A lone tyrosine stands among the leucines, isoleucines and methionines of a long helical surface on the small subunit of exodeoxyribonuclease 7 from Aeromonadales. That surface is the target of a 79-residue minibinder. All the structures and binding effects described here are computed predictions, with no experiment behind them.

Target sequence: MAEKESMTSLEQRLNSLEALTQKLEQGDLSIDDAIAIYGQGMELAVSCKKSLDEMTQKLTEARKNAHIALSNEQSQE

Starting binder: QEEEVEELLEMEELLMEAFKKLHKAAISRLVKKGEGPEAIRLIEEIRRVAMEIMREAMEEAEEELELEELEEEEEEEED

Predicted structure:
């Protein structure tokens, strides 16, 4: 539920990142505008990376915990 | 499943590729506009800020730009 909404949000942010790149490539920007657009792209990328890391960590921990629980139920020391 | 992990890894690769394109576009615009020294300093400041999270993509983009400049200078002058 929340994780699936986060993936959709990530796709939207990636699309926005490409749009910012296209604005930089157009070449009509002042230096101040180009810097601002690059900064916006950086914030989007950092936000996406953090969301990806959080989702990956949760998935890895859930798989690890399930694996440990299955292994330990029968052979508790 | 591994399918979910693979989707996350693919998304991360798409993110790194997209950021690399943004970084290369910004460097090319700022450096080639004749404002190179100040643009390079600003890009280095931005690189320092993003270093923890996006350092790998930024380093690849900078290496590609350096290789492109070297190829333009040393096309076949050695021999």
């Amino acid at each position: 539920m929340a994780e699936k909404e986060s993936m959709t949000s990530l796709e939207q942010r990636l699309n926005s990142l490409e749009a910012l790149t296209q604005k930089l490539e157009q070449g009509d920007l002042s230096i101040d505008d180009a810097i601002a657009i690059y900064g916006q792209g950086m914030e989007l990328a950092v936000s996406c990376k953090k969301s990806l890391d959080e989702m990956t960590q949760k998935l890895t921990e859930a798989r690890k915990n399930a694996h440990i629980a299955l292994s330990n139920e029968q052979s508790q020391e | 499943q591994e399918e979910e992990v693979e989707e996350l890894l693919e998304m991360e690769e798409l993110l790194m590729e997209a950021f690399k394109k943004l970084h290369k576009a910004a460097i090319s615009r700022l450096v080639k506009k004749g404002e190179g020294p100040e643009a390079i300093r600003l890009i280095e400041e931005i690189r320092r800020v993003a270093m923890e999270i996006m350092r790998e993509a930024m380093e690849e983009a900078e290496e590609e730009l350096e290789l492109e400049e070297l190829e333009e200078e040393e096309e076949e002058e050695e021999d």

The binder has two helices joined by a loop. The first makes most of the contacts, including several with that tyrosine, target Tyr38. Each mutant is compared with the reference, the best design so far, and mutations are always in the binder.

## Positions 18 and 53

Ala18Arg + Ile53Glu is predicted to stabilize the complex and becomes the reference. On the first helix, Ala18 simply rests against target Leu17. Arginine keeps that contact, adds a salt bridge to target Glu18 and hydrogen-bonds to the backbone of target Leu14. On the second helix, Glu53 stays against target Val46 but leaves Lys49. The new charge pair is a plausible explanation, though the mutations are not tested separately.

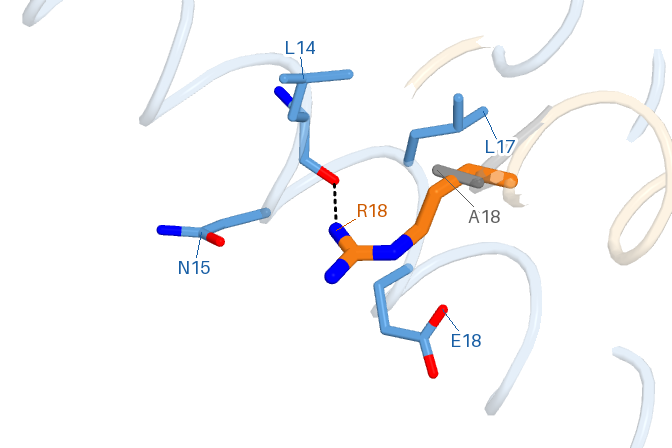
Ala18Arg, with the old side chain in gray, the new one in orange, and target Leu14, Asn15, Leu17 and Glu18 in blue. Here and below, any dashes link polar atoms that lie close in one sampled model; the description keeps to bonds found in a majority of the models.

## Positions 42 and 46

Leu42His + Ile46Val leaves predicted stability about the same, so the reference stands. Both sit on the second helix. Histidine loses most of leucine's contact with target Ile35, while the smaller valine still reaches target Tyr38 and Met42.

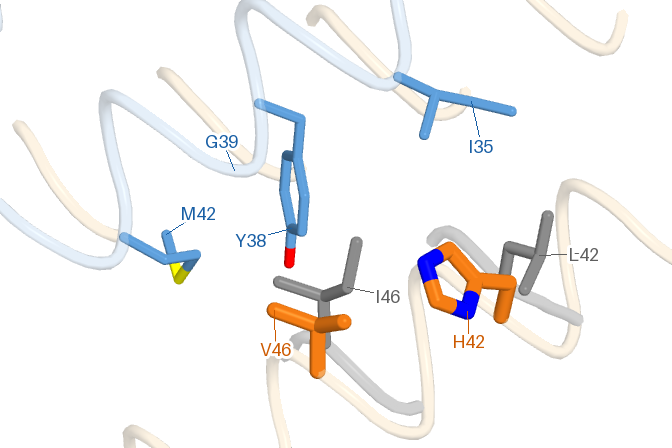
Leu42His + Ile46Val beside target Ile35, Tyr38 and Met42.

## Positions 21 and 29

Lys21Tyr + Arg29Ser makes little predicted difference and is not kept. Tyrosine trades a salt bridge with target Glu18 for a hydrogen bond to target Glu25. The short serine gives up arginine's hydrogen bonds to the target's loop backbone at Gly27 and Leu29. Gains and losses may offset each other.

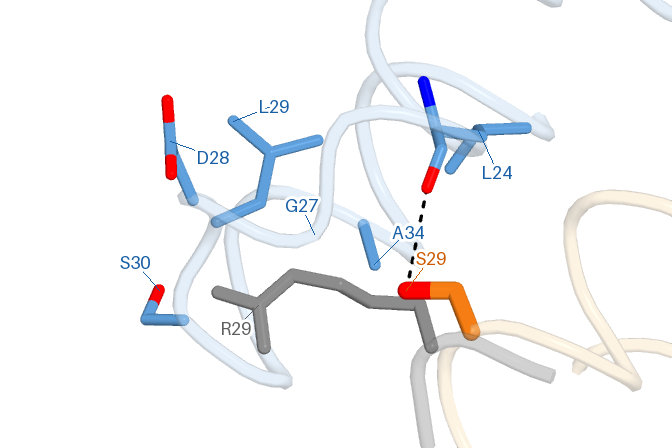
Arg29Ser near target Leu24, Gly27 and Leu29.

## Positions 35, 68 and 71

Glu35Asp + Glu68His + Glu71Asp is predicted neither to stabilize nor to destabilize the complex, and is set aside. In the binder's loop, the shorter Asp35 draws back from target Ile31. Late in the second helix, His68 settles against target Lys64, while position 71 still has no lasting partner.

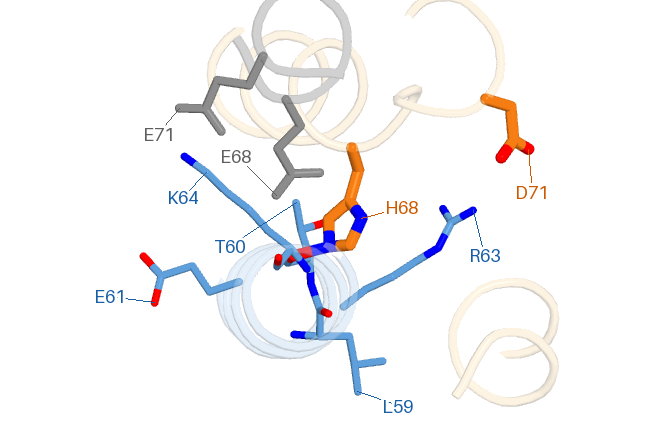
Glu68His and Glu71Asp with target Thr60, Arg63 and Lys64, the old binder overlaid on the new pose.

## Positions 12, 35 and 71

Glu12Arg + Glu35Ala + Glu71Leu stabilizes the modelled complex, and all three mutations carry forward. Binder Glu12 pairs with target Lys49. Arginine instead forms a salt bridge with target Asp53 and hydrogen-bonds to target Thr56 and the Leu52 backbone, which may outweigh having the positive Lys49 nearby.

Ala35 keeps the contact with target Ile31, and Leu71 has no steady contact at this stage. Binder Lys33 also gains a salt bridge to target Asp28, so the benefit could have several sources.

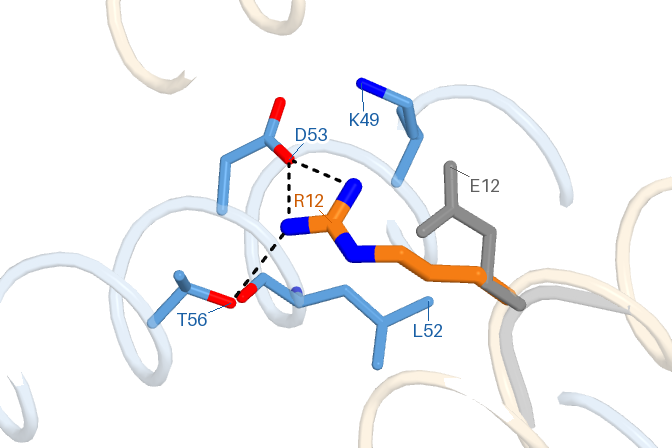
Glu12Arg among target Lys49, Leu52, Asp53 and Thr56.

## Positions 4 and 46

With Glu4Gly + Ile46Phe, predicted stability holds level and the reference stays. Position 4 only grazes target Leu59 either way. Phenylalanine keeps target Met42 but loses Tyr38, so the larger ring brings no wider contact.

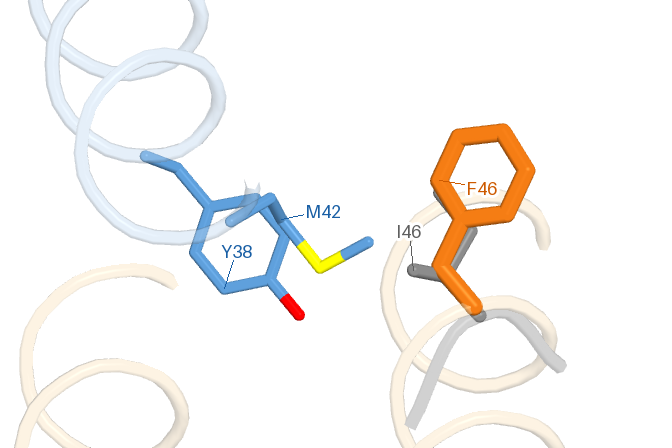
Ile46Phe beside target Tyr38 and Met42, the old binder overlaid on the new pose.

## Positions 5 and 11

Val5Phe + Met11Ala is predicted to stabilize the complex, giving a new reference. Near the start of the first helix, valine hardly reaches target Leu59 and Arg63, whereas phenylalanine lies against both. Ala11 gives up methionine's packing with target Met7, Leu10 and Glu11. Elsewhere, binder Arg18 gains a hydrogen bond to target Asn15. The ring may bury more surface, or the alanine may let the helices settle; this pair cannot tell us which.

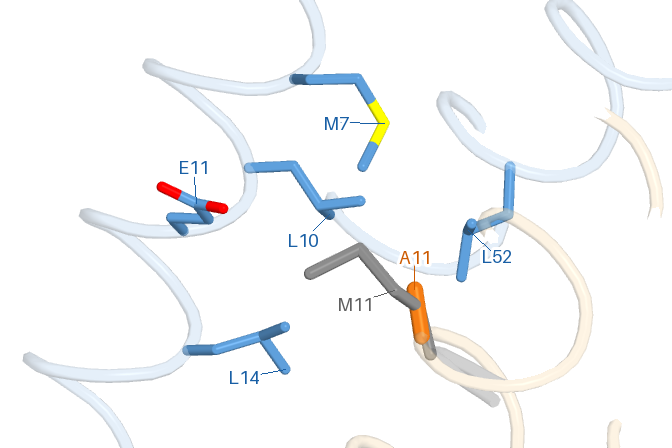
Met11Ala facing target Met7, Leu10, Glu11, Leu14 and Leu52.

## Positions 50, 52 and 54

Ala50Phe + Glu52Lys + Met54Gln is expected to destabilize the complex and is dropped. On the second helix, Phe50 gains contact with target Ala45 and Lys49, Gln54 also meets that lysine, and Lys52 stays clear of the interface. However, binder Arg12 and Arg18 both lose hydrogen bonds. Extra packing in one place can come with losses in another.

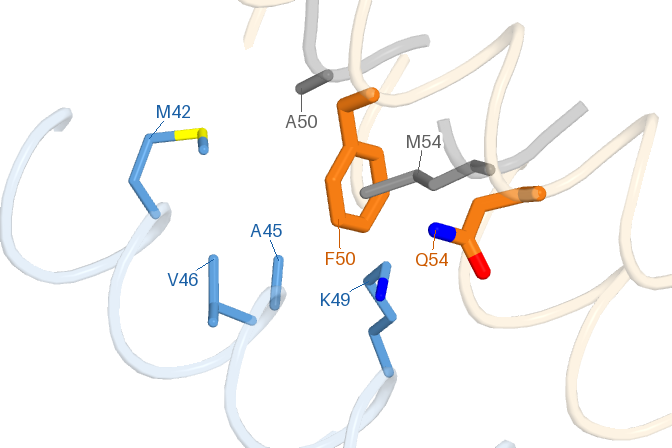
Ala50Phe and Met54Gln near target Met42, Ala45 and Lys49.

## Positions 12, 19 and 34

A large destabilization is predicted for Arg12Thr + Phe19Thr + Gly34Val, which is discarded. The mutant cannot be placed reliably on the target, so its contacts are unknown. Threonine probably cannot replace Arg12's links to target Asp53 and Thr56, or Phe19's cover over target Met42. Valine might also strain the loop at position 34.

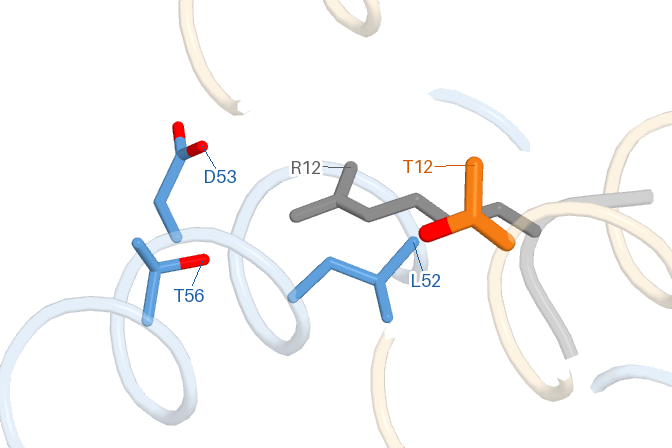
Arg12Thr with target Leu52, Asp53 and Thr56.

## Positions 8, 13 and 26

Leu8Ile + Glu13Lys + Ala26Ile has no clear effect on computed stability and is not adopted. Ile8 keeps target Met55 but loses Thr56, and position 13 remains out of contact. Ile26 reaches beyond target Tyr38 to Leu24 and Ala34, but binder Leu22 loses its own hold on target Leu24, perhaps cancelling the gain.

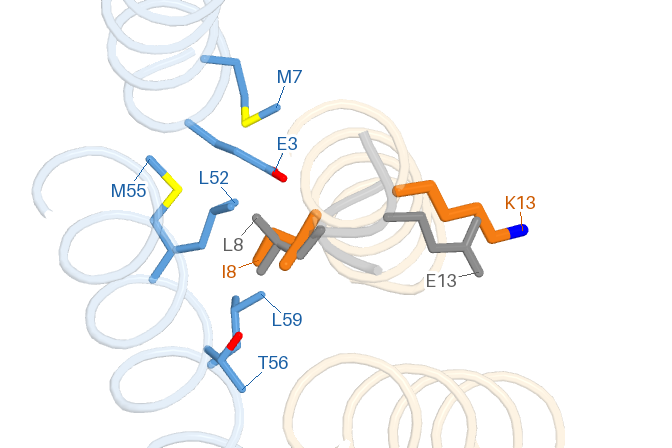
Leu8Ile and Glu13Lys with target Met7, Met55 and Thr56.

## Positions 34 and 53

Gly34Asn + Glu53Leu is predicted to be neutral, leaving the reference in place. Asn34 loses glycine's faint contact with target Ile31. Position 53 only brushes target Lys49 whether charged or hydrophobic, suggesting that the glutamate introduced earlier matters little here.

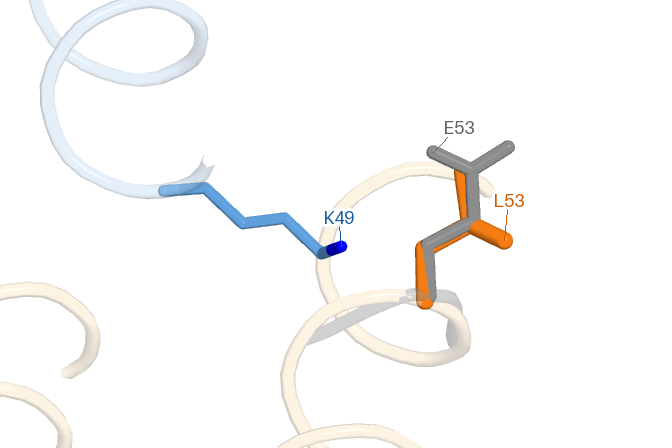
Glu53Leu beside target Lys49.

## Positions 54 and 78

Met54Gln + Glu78Asn destabilizes the predicted complex and is rejected. Met54 lightly touches target Ala45 and Lys49, and glutamine retains only the latter. Position 78, in the binder's tail, has no steady partner before or after. These small contact changes do not explain the result.

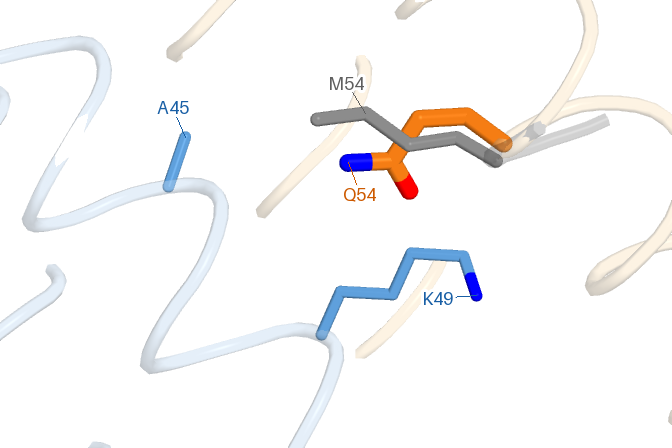
Met54Gln near target Ala45 and Lys49.

## Positions 4, 18 and 33

Glu4Ile + Arg18Ile + Lys33Arg is predicted to destabilize the complex, so it is not kept. Ile4 still meets target Leu59, and Arg33 preserves the salt bridge to target Asp28 while adding a backbone hydrogen bond. Ile18 lies against target Leu17 and Glu18 but cannot make arginine's salt bridge or hydrogen bonds. That loss is the likeliest cause.

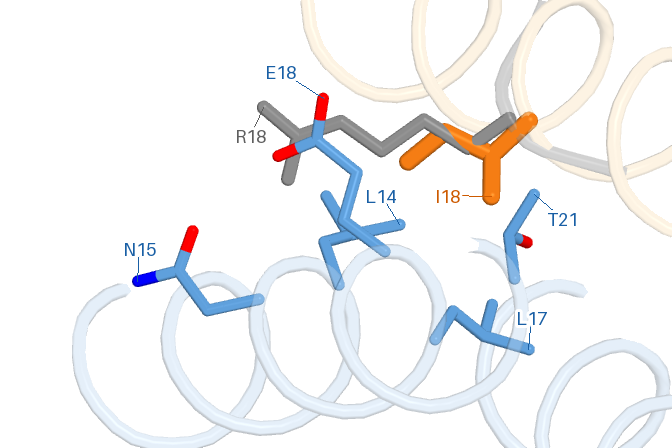
Arg18Ile among target Leu14, Asn15, Leu17 and Glu18.

## Positions 54 and 55

For Met54Gln + Arg55Lys, the prediction is a less stable complex, and the reference stays. Gln54 again loses the light touch on target Ala45, position 55 remains off the interface, and binder Arg18 loses its hydrogen bond to target Asn15. Every mutant carrying Met54Gln fares worse, which casts suspicion on it even though it is never tried alone. Methionine may help support the binder's own fold.

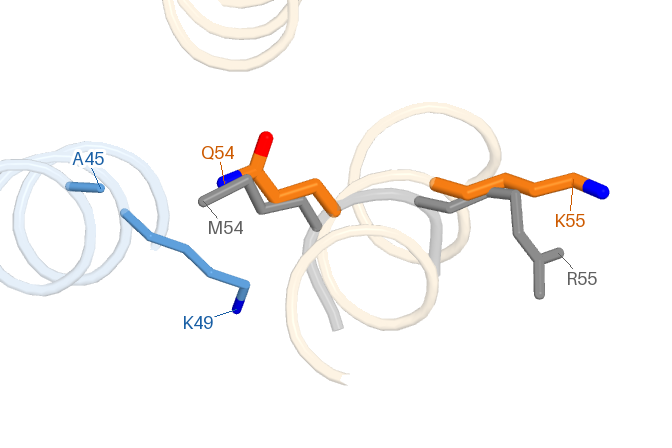
Met54Gln + Arg55Lys with target Ala45 and Lys49.

## Positions 7, 46 and 67

Glu7Trp + Ile46Val + Leu67Asp is computed to destabilize the complex and is left behind. Trp7 keeps target Met7 and adds Leu10, and Val46 touches target Tyr38 as well as Met42. Asp67 loses most of leucine's packing against target Arg63, despite its complementary charge. Since Ile46Val appeared earlier in a neutral mutant, the other two mutations are likelier causes.

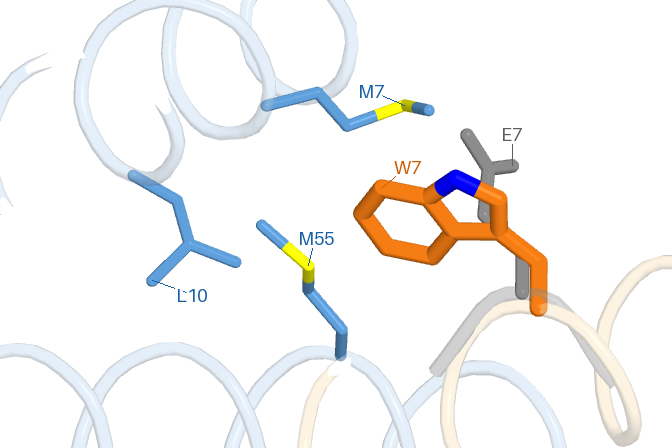
Glu7Trp beside target Met7, Leu10 and Met55.

## Positions 26, 34 and 57

Ala26Phe + Gly34Trp + Ala57Glu is predicted to destabilize the complex severely and is discarded. Phe26 extends from target Tyr38 to Leu24, Ala34 and Ile35, Trp34 leans on target Ile31, and Glu57 loses alanine's faint contacts. Meanwhile, binder Ala25 and Arg29 lose contacts with target Glu25, and binder Ala35 leaves target Ile31. Two bulky rings may crowd this end of the interface.

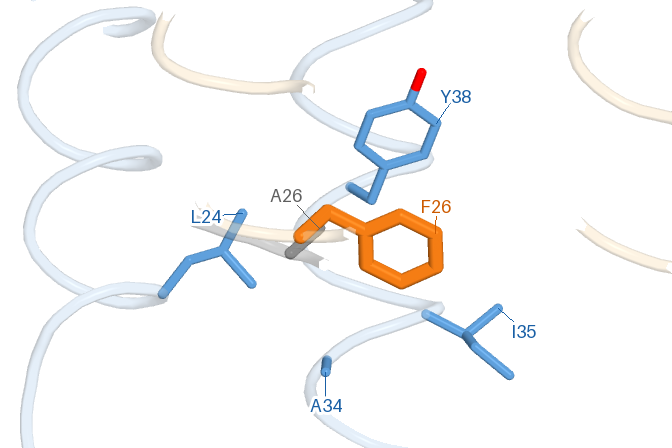
Ala26Phe among target Leu24, Ala34, Ile35 and Tyr38.

## What this target wants

The best design carries Val5Phe + Met11Ala + Glu12Arg + Ala18Arg + Glu35Ala + Ile53Glu + Glu71Leu. It is predicted to form a far more stable complex than the starting binder, with a confidently modelled interface.

Final binder: QEEEFEELLEARELLMERFKKLHKAAISRLVKKGAGPEAIRLIEEIRRVAMEEMREAMEEAEEELELEELLEEEEEEED

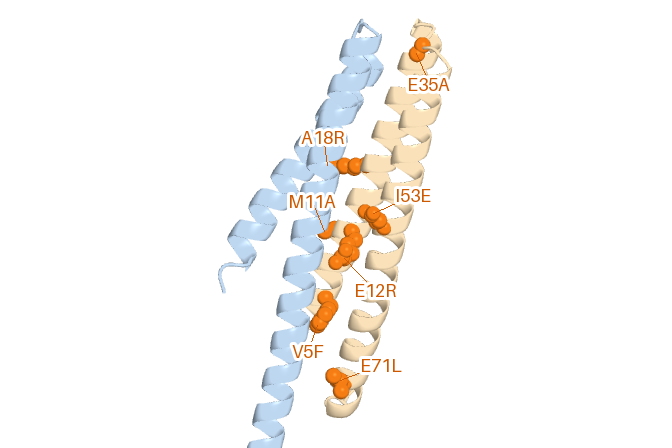
The final complex, with the target in pale blue, the binder in pale orange and side chains that differ from the start as orange spheres.

The predictions favor a hydrophobic stripe along the binder's first helix. Phe5 and Leu8 cover target Leu59 and Met55, Leu15 sits by target Leu14 and Ala45, and Phe19 meets target Met42. Leu22 and Ala26 flank target Tyr38, and Leu30 reaches target Ile31 and Ile35.

Beside that stripe, they favor long, positive side chains facing acidic partners: binder Arg12, Arg18 and Lys33 pair with target Asp53, Glu18 and Asp28, respectively. The second helix lends support, with Ile43 and Ile46 against target Tyr38 and Met42, and Glu64, Leu67, Glu68 and Leu71 around target Arg63.

Although every mutation is judged in company, the predictions argue against shortening the arginines at 12 and 18, putting polar residues in place of Phe19, Met54 or Leu67, and placing large rings at 26 and 34 together. Added bulk looks most promising where it reaches open surface and leaves neighboring hydrogen bonds and salt bridges intact.